The target is a TIGR01244 family phosphatase from Pseudomonadota, possibly one domain of the full protein. Its site consists of the N-terminal strand and a neighbouring alanine-rich helix, and the binder is a nanobody.

Target sequence: MKIVEVTSRVAVSEQVGLADVPAIAAAGFKVLINNRPDGEAPGQPTSAEFAAAAAENGLKYVYYPVNGMNFPGPDLPALAAAFDNAEGPVLAFCRSGTRSINLWLATRSAEDMPVALRRARSLGYDLSFIGQR

Starting nanobody: QVQLQESGGGLVQAGGSLRLSCAASGSISNMLFVTWYRQAPGKQREWVATMRRDGRTAYASSVEGRFTLSRDNAKNTVYLQMNSLKPEDTAVYYCNLVLRGDEYWGQGTQVTVSS

Folding the sequences together gives this model.
């Protein structure tokens, strides 16, 4: 798994495997956020499988699936709490990490947005989901 | 580019010990974490142990108390000390290094534990 640190508390990645979940926990992550809807690709592990693996490894698991039709999802305050109120570092994933970093940006306050945007741009992500270029 | 090379595998009797090495061609001081996995014939890859950048370690329950991770930053090498080996530990052992934005795998080293 390729992990991109966005802040000291938040990282994003491409699709992770079920076998990666113990290593994610051992690396010190406390929350695993899955932003990829079930059924996007053949062989994609289901949210239920990730929930079970996370539970076995003491990770909090959050399923918050988005695509172009429903971005930024139904409950941004709950997602913001998952990012901000975690007991330690958060790892969010989708297919490439792009949806996950755009969701993180969507949860930022107006005060924090300029700094958060600069960080996401410096990492080279496509920010079109939140209407930025 | 970082290259990883595992070594130290071999044949050992049950109850014996082996020390695996994972040598990197570049600095490991900036790693996010390094992980040992193992894969026995016909089985899925299994997590064994992980060391974080700050040196904290975690182990699979099947190896806890018997296996110990350590590192030598000057040699860019991570070690897996495997004690009290069991036939169930027989597998190819793989080193996986996660850097910021990059991931590297070694080729694997065979460990065979005879009864």
């Amino acid at each position: 798994m390729k992990i991109v640190e966005v802040t000291s508390r938040v990282a994003v990645s491409e699709q992770v495997g079920l076998a990666d979940v113990p290593a994610i926990a051992a690396a010190g992550f406390k929350v695993l956020i899955n932003n990829r809807p079930d059924g996007e690709a053949p062989g994609q592990p289901t949210s239920a499988e990730f929930a079970a693996a996370a539970a076995e490894n003491g990770l909090k698991y959050v399923y918050y699936p988005v695509n172009g039709m429903n971005f930024p999802g139904p409950d941004l305050p709950a997602l913001a709490a998952a990012f901000d109120n975690a007991e330690g570092p958060v790892l969010a994933f989708c297919r490439s990490g792009t949806r996950s970093i755009n969701l993180w940006l969507a949860t930022r306050s107006a005060e924090d947005m300029p700094v958060a945007l600069r960080r996401a741009r410096s990492l080279g992500y496509d920010l079109s989901f939140i209407g930025q270029r | 580019q970082v290259q990883l090379q595992e070594s130290g595998g071999g044949l050992v009797q049950a109850g014996g010990s082996l020390r695996l090495s994972c040598a990197a061609s570049g600095s490991i001081s900036n790693m996010l974490f390094v992980t040992w996995y193992r894969q026995a014939p016909g089985k899925q890859r299994e997590w064994v142990a992980t060391m974080r950048r700050d040196g904290r370690t975690a182990y699979a329950s099947s190896v806890e108390g018997r296996f110990t991770l350590s590192r030598d930053n000057a040699k860019n090498t991570v070690y897996l000390q495997m004690n009290s080996l069991k036939p169930e530990d027989t597998a190819v052992y793989y080193c996986n290094l996660v850097l910021r934005g990059d991931e590297y795998w070694g080729q694997g080293t065979q460990v065979t534990v005879s009864s």

Residues are numbered sequentially along each chain, not by an antibody scheme. All structures and effects on binding here are computed estimates, and none has been measured. Each trial mutates the template, meaning the best design so far.

How does the R52L, R100H variant compare with the starting design in affinity? The binder's Arg52, in CDR2, rests on the target's Ala27, and Arg100, in CDR3, grazes Ile3 and Glu5.

It is predicted to fall short. The nanobody docks differently, with Leu52 on the target's Ala110 and Met113, and His100 brushing Gly131. One or both arginines may help hold the original orientation, but this trial cannot separate them.

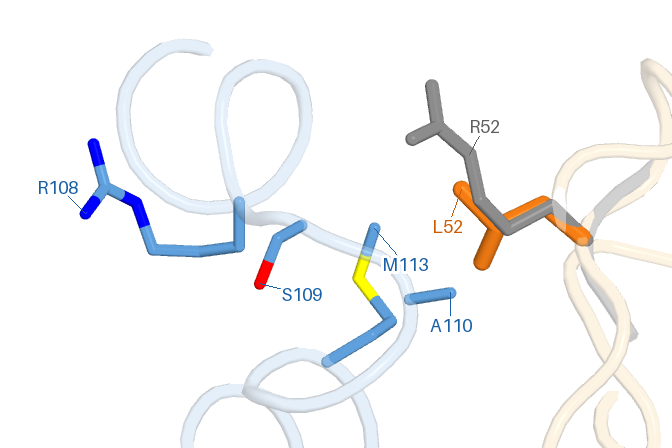
R52L near target Arg108, Ser109, Ala110 and Met113, with the old binder laid onto the new pose (old side chain gray, new orange, target blue). Throughout, dashed lines are the polar contacts of just the one model drawn; the description keeps to bonds found in a majority of the models.

How does A58K look for binding? The binder's Ala58, in CDR2, lies against Ala26 of the target helix.

Promising: predicted binding improves, and this becomes the template. Lys58 touches the same alanine. Its long aliphatic stem may cover it better while the charge stays in water, though no new partner explains the gain.

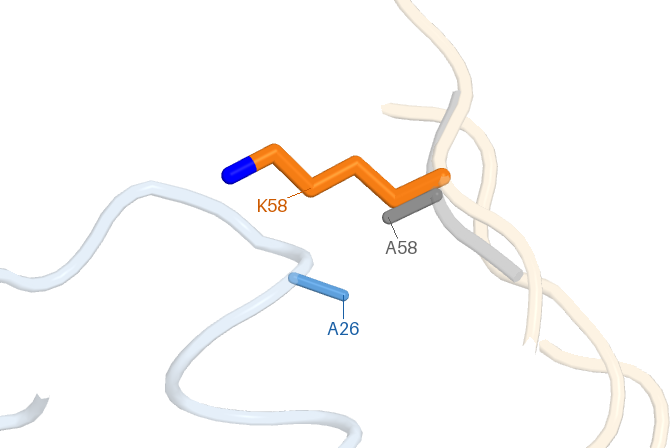
A58K beside target Ala26.

Would L99D tighten or loosen the grip? The binder's Leu99, in CDR3, only skims the target's Ile3.

Neither, the prediction suggests, so the template stays. Asp99 is just as peripheral, which probably explains why a charge can replace a hydrophobic side chain here.

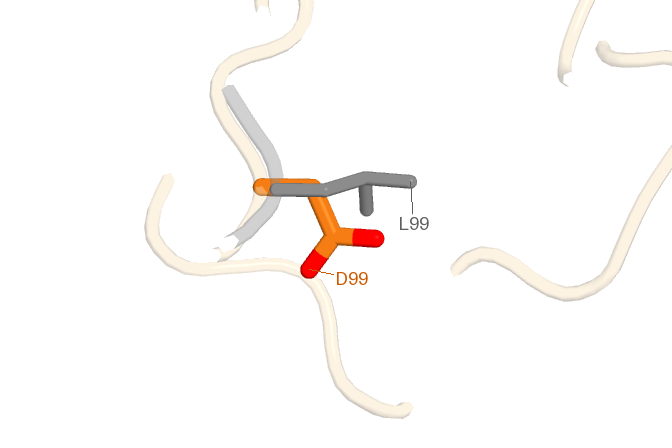
L99D, with no target residue near enough to draw.

Is the L32F, E103I variant worth synthesizing for tighter binding? The binder's Leu32, in CDR1, sits against the target's Ile3 and Glu5. Glu103, in CDR3, leans on Met1 and hydrogen-bonds to its backbone.

No, it is predicted to bind far worse, and no reliable docking emerges. Isoleucine cannot make the glutamate's hydrogen bond, and phenylalanine may crowd the strand. Either could be responsible.

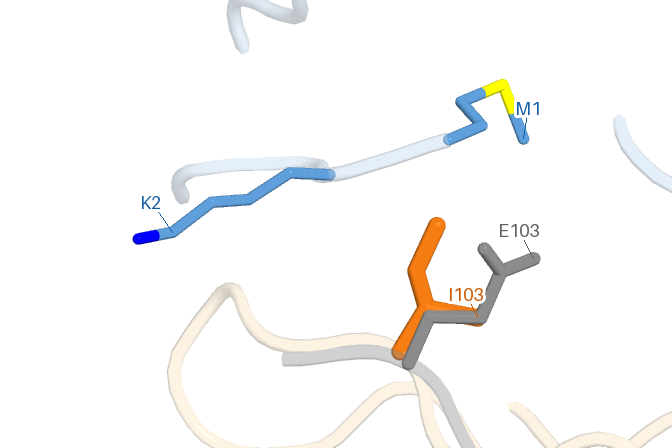
E103I beside target Met1 and Lys2.

Does binding get better or worse with L99V? The template's Leu99 makes only glancing contact with the target's Ile3.

Most likely neither: predicted binding is about the same, and the leucine stays. Val99 also just grazes Ile3, so the extra bulk of leucine seems to add little.

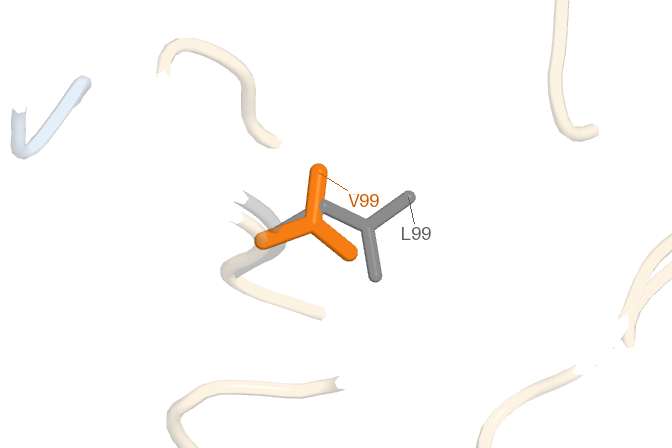
L99V, with no target residue within drawing range.

Is the R52Y version a better binder than the template? In this template, Arg52 both lies on the target's Ala27 and hydrogen-bonds to the backbone of Ala26.

No, it is predicted to be much poorer, with no dependable binding mode. Flexible arginine can offer hydrogen bonds to exposed carbonyls at the end of a helix. A rigid tyrosine probably cannot match that geometry, and the earlier leucine has no side-chain donor at all.

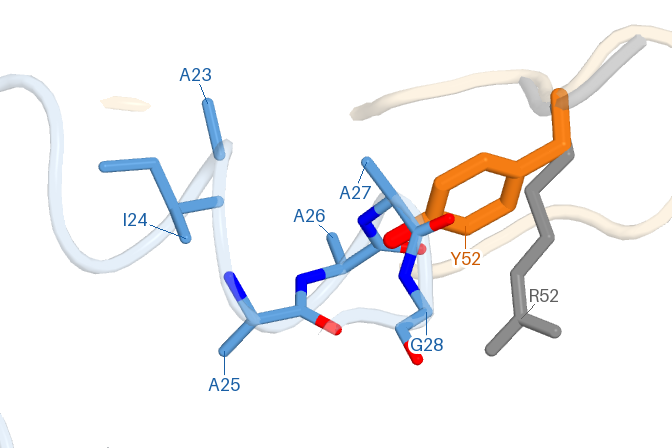
R52Y laid onto the earlier design's pose, beside target residues Ala23 through Gly28.

How does E103L compare with the template in affinity? The binder's Glu103 touches the target's Met1 and hydrogen-bonds to its backbone.

It falls far short in the prediction, and its placement is uncertain. Leucine, like isoleucine before it, removes the carboxylate, suggesting that hydrophobic contact cannot replace this polar anchor at the target's N-terminus.

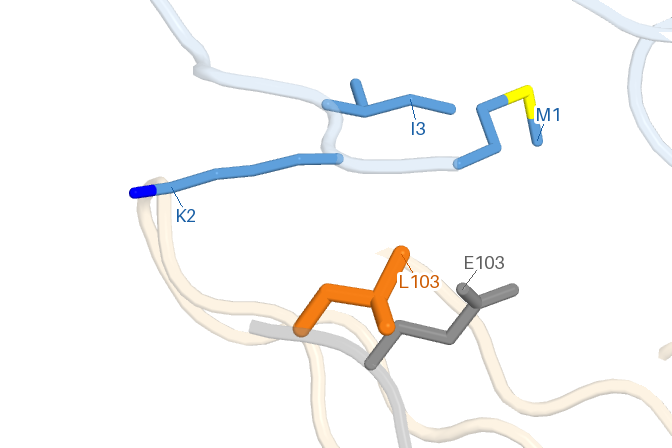
E103L beside target Met1, Lys2 and Ile3.

How does F33P look for binding? The binder's Phe33, in CDR1, spans the target's Met1, Ile3 and Ala27, bridging strand and helix.

Poor: predicted binding deteriorates sharply, and no convincing complex forms. Proline gives up the broad aromatic surface and may also distort the loop.

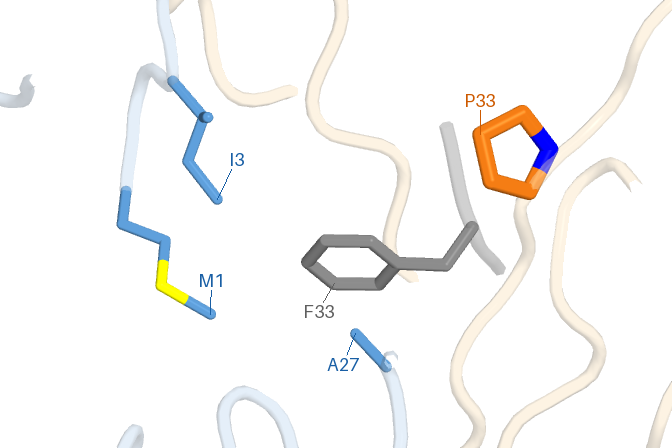
F33P laid onto the earlier design's pose, near target Met1, Ile3 and Ala27.

Would L32M tighten or loosen the grip? The binder's Leu32 nestles against the target's Ile3 and Glu5.

Loosen it greatly, according to the prediction. Met32 keeps both partners, and the binder's Asp102 gains a salt bridge to the target's Lys2. However, Val98 loses its contact with Ile3, and Arg100 loses the salt bridge it makes to Glu5 in the template. Branched leucine may support the neighbouring CDR3 better than flexible methionine does.

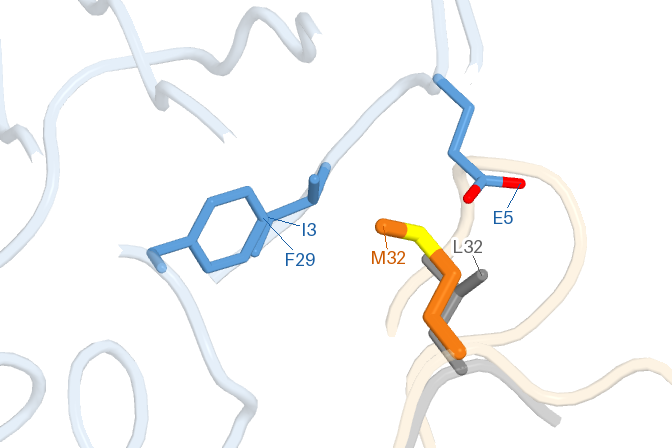
L32M beside target Ile3, Glu5 and Phe29.

Is F33V worth synthesizing for tighter binding? The binder's Phe33 covers the hydrophobic patch of target Met1, Ile3 and Ala27.

No, computed binding is far weaker, and the docking is unreliable. Valine is hydrophobic but probably too short to reach across the patch.

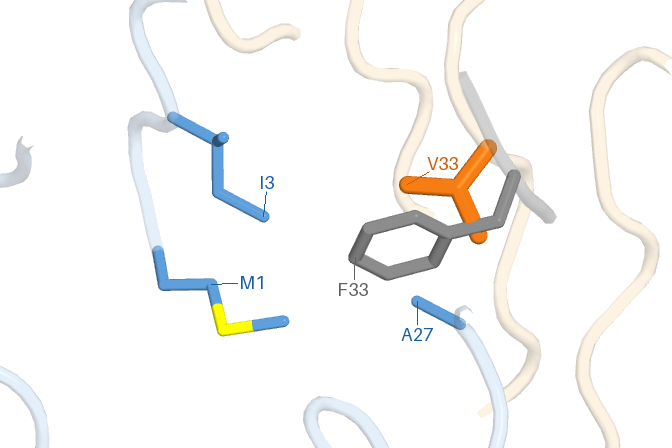
F33V near target Met1, Ile3 and Ala27.

Does binding get better or worse with T50Q? The binder's Thr50, in CDR2, presses against the target's Ala26.

Much worse, the model predicts, and it finds no trustworthy arrangement. Alanine lets the helix approach closely, so there may be little room for a longer, polar glutamine.

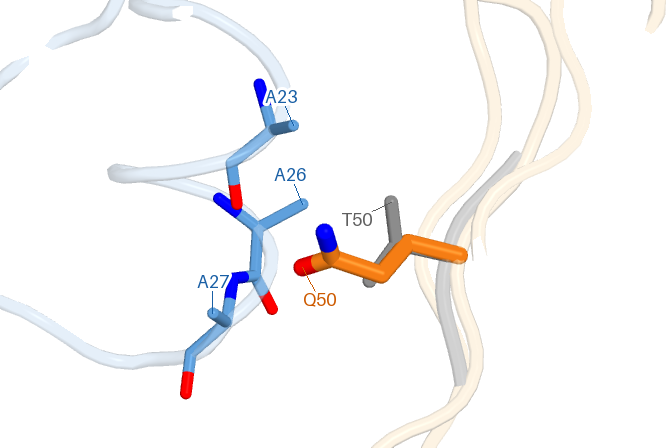
T50Q laid onto the earlier design's pose, near target Ala23, Ala26 and Ala27.

Is the F33W version a better binder than the template? The binder's Phe33 fits among the target's Met1, Ile3 and Ala27.

No, it is expected to be far poorer. Trp33 keeps Ile3 and Ala27 and reaches the target's Phe29, but it loses Met1, and the binder's Leu32 comes off Ile3. The larger ring seems to disturb the packing around it.

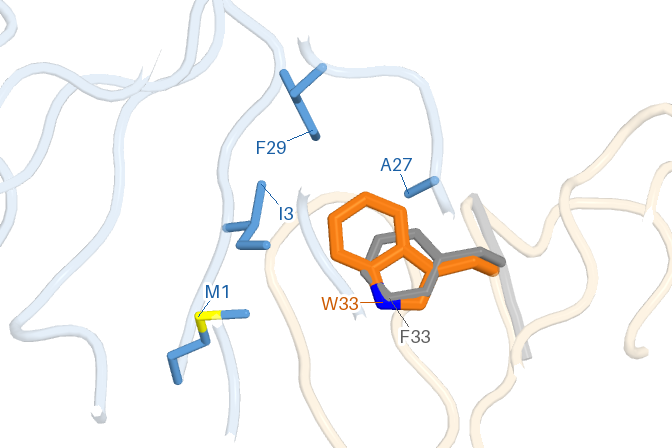
F33W beside target Met1, Ile3, Ala27 and Phe29.

How does F33L compare with the template in affinity? The ring of the binder's Phe33 contacts the target's Met1, Ile3 and Ala27.

It is predicted to fall well short, with no credible docking. Taken with proline, valine and tryptophan, this suggests that the patch needs phenylalanine's particular size and flat shape.

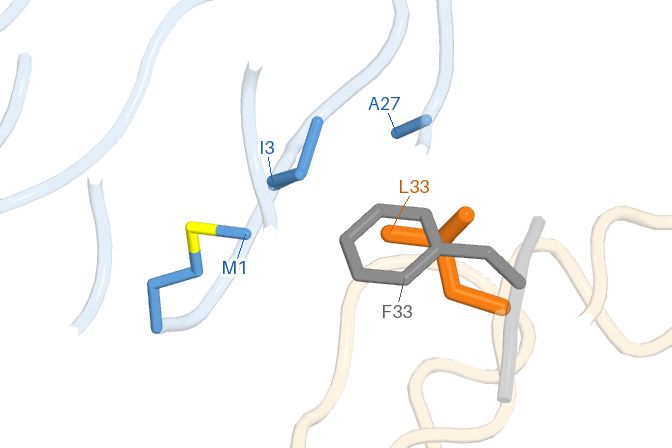
F33L near target Met1, Ile3 and Ala27.

How does the V98I, R100N pair look for binding? In CDR3, Val98 rests on the target's Ile3, and Arg100 forms a salt bridge with Glu5.

Promising: computed binding improves, and both mutations enter the template. Ile98 only brushes Met1 and Ile3, and Asn100 has no consistent partner. Elsewhere, the binder's Arg52 gains contact with Gly28 and Asp102 pairs with Lys2, while Phe33 loses Met1. These shifts do not clearly explain the gain, and neither mutation can be credited alone, but the Arg100 salt bridge appears dispensable.

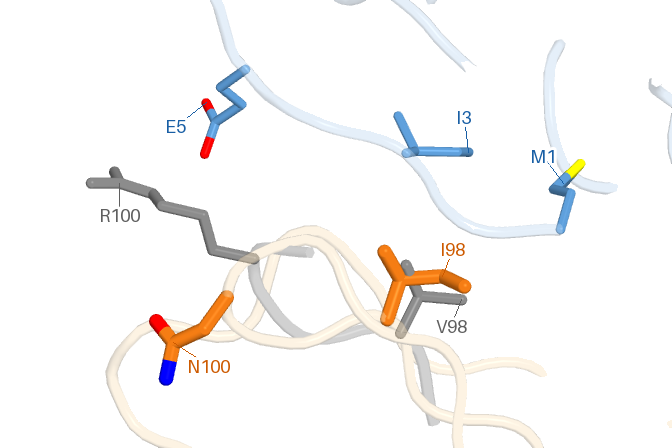
V98I and R100N near target Met1, Ile3 and Glu5.

Would L99K tighten or loosen the grip? In the current template, Leu99 makes no lasting contact with the target.

Tighten it, the prediction says, so the mutation is kept. Lys99 itself merely grazes the target's Ile3. Around it, Phe33 regains Met1, Ile98 settles onto Ile3, and Arg52 hydrogen-bonds to the Ala26 backbone again, while the Arg52 contact with Gly28 and the Asp102 bridge to Lys2 disappear. The benefit is probably indirect, perhaps through the set of the loop. Aspartate and valine made little difference here, but they were tried on an earlier template.

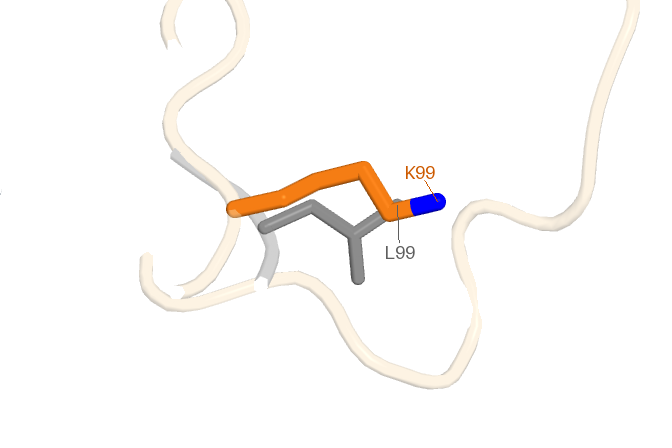
L99K, with no target residue close enough to show.

The best design overall carries A58K, V98I, L99K and R100N. It is predicted to bind far better than the start, with a confidently modelled interface in which Asn100 hydrogen-bonds to the backbone of the target's Glu5.

Final nanobody: QVQLQESGGGLVQAGGSLRLSCAASGSISNMLFVTWYRQAPGKQREWVATMRRDGRTKYASSVEGRFTLSRDNAKNTVYLQMNSLKPEDTAVYYCNLIKNGDEYWGQGTQVTVSS

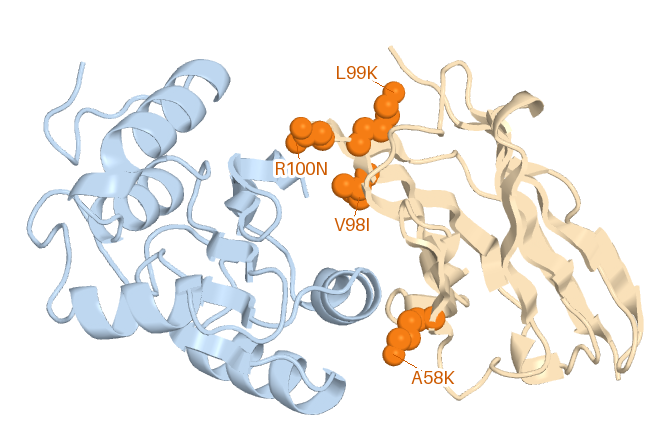
The whole final complex, with the target pale blue, the binder pale orange and side chains that differ from the start as orange spheres.

What, then, does this target want from a binder? Along the strand, the predictions favor closely fitted hydrophobic side chains: Phe33 across the target's Met1, Ile3 and Ala27, with Leu32 and a branched residue at 98 against Ile3. They also favor polar anchors, namely Glu103 at the Met1 backbone and Arg52 at the Ala26 backbone. On the helix, they favor compact Thr50 and lysine at 58.

Other binder contacts appear in both the starting and final models but were never varied. Gly101 pairs backbone to backbone with Ile3, Arg53 and framework Arg45 form salt bridges with Glu5 and Asp20 respectively, and framework Trp47 covers Pro22, Ala23 and Ala26.

Positions 99 and 100 have more freedom, with lysine and asparagine the best predicted combination. The predictions argue against resizing Phe33, putting methionine at 32, lengthening Thr50 to glutamine, or trading Arg52 or Glu103 for hydrophobic or aromatic bulk.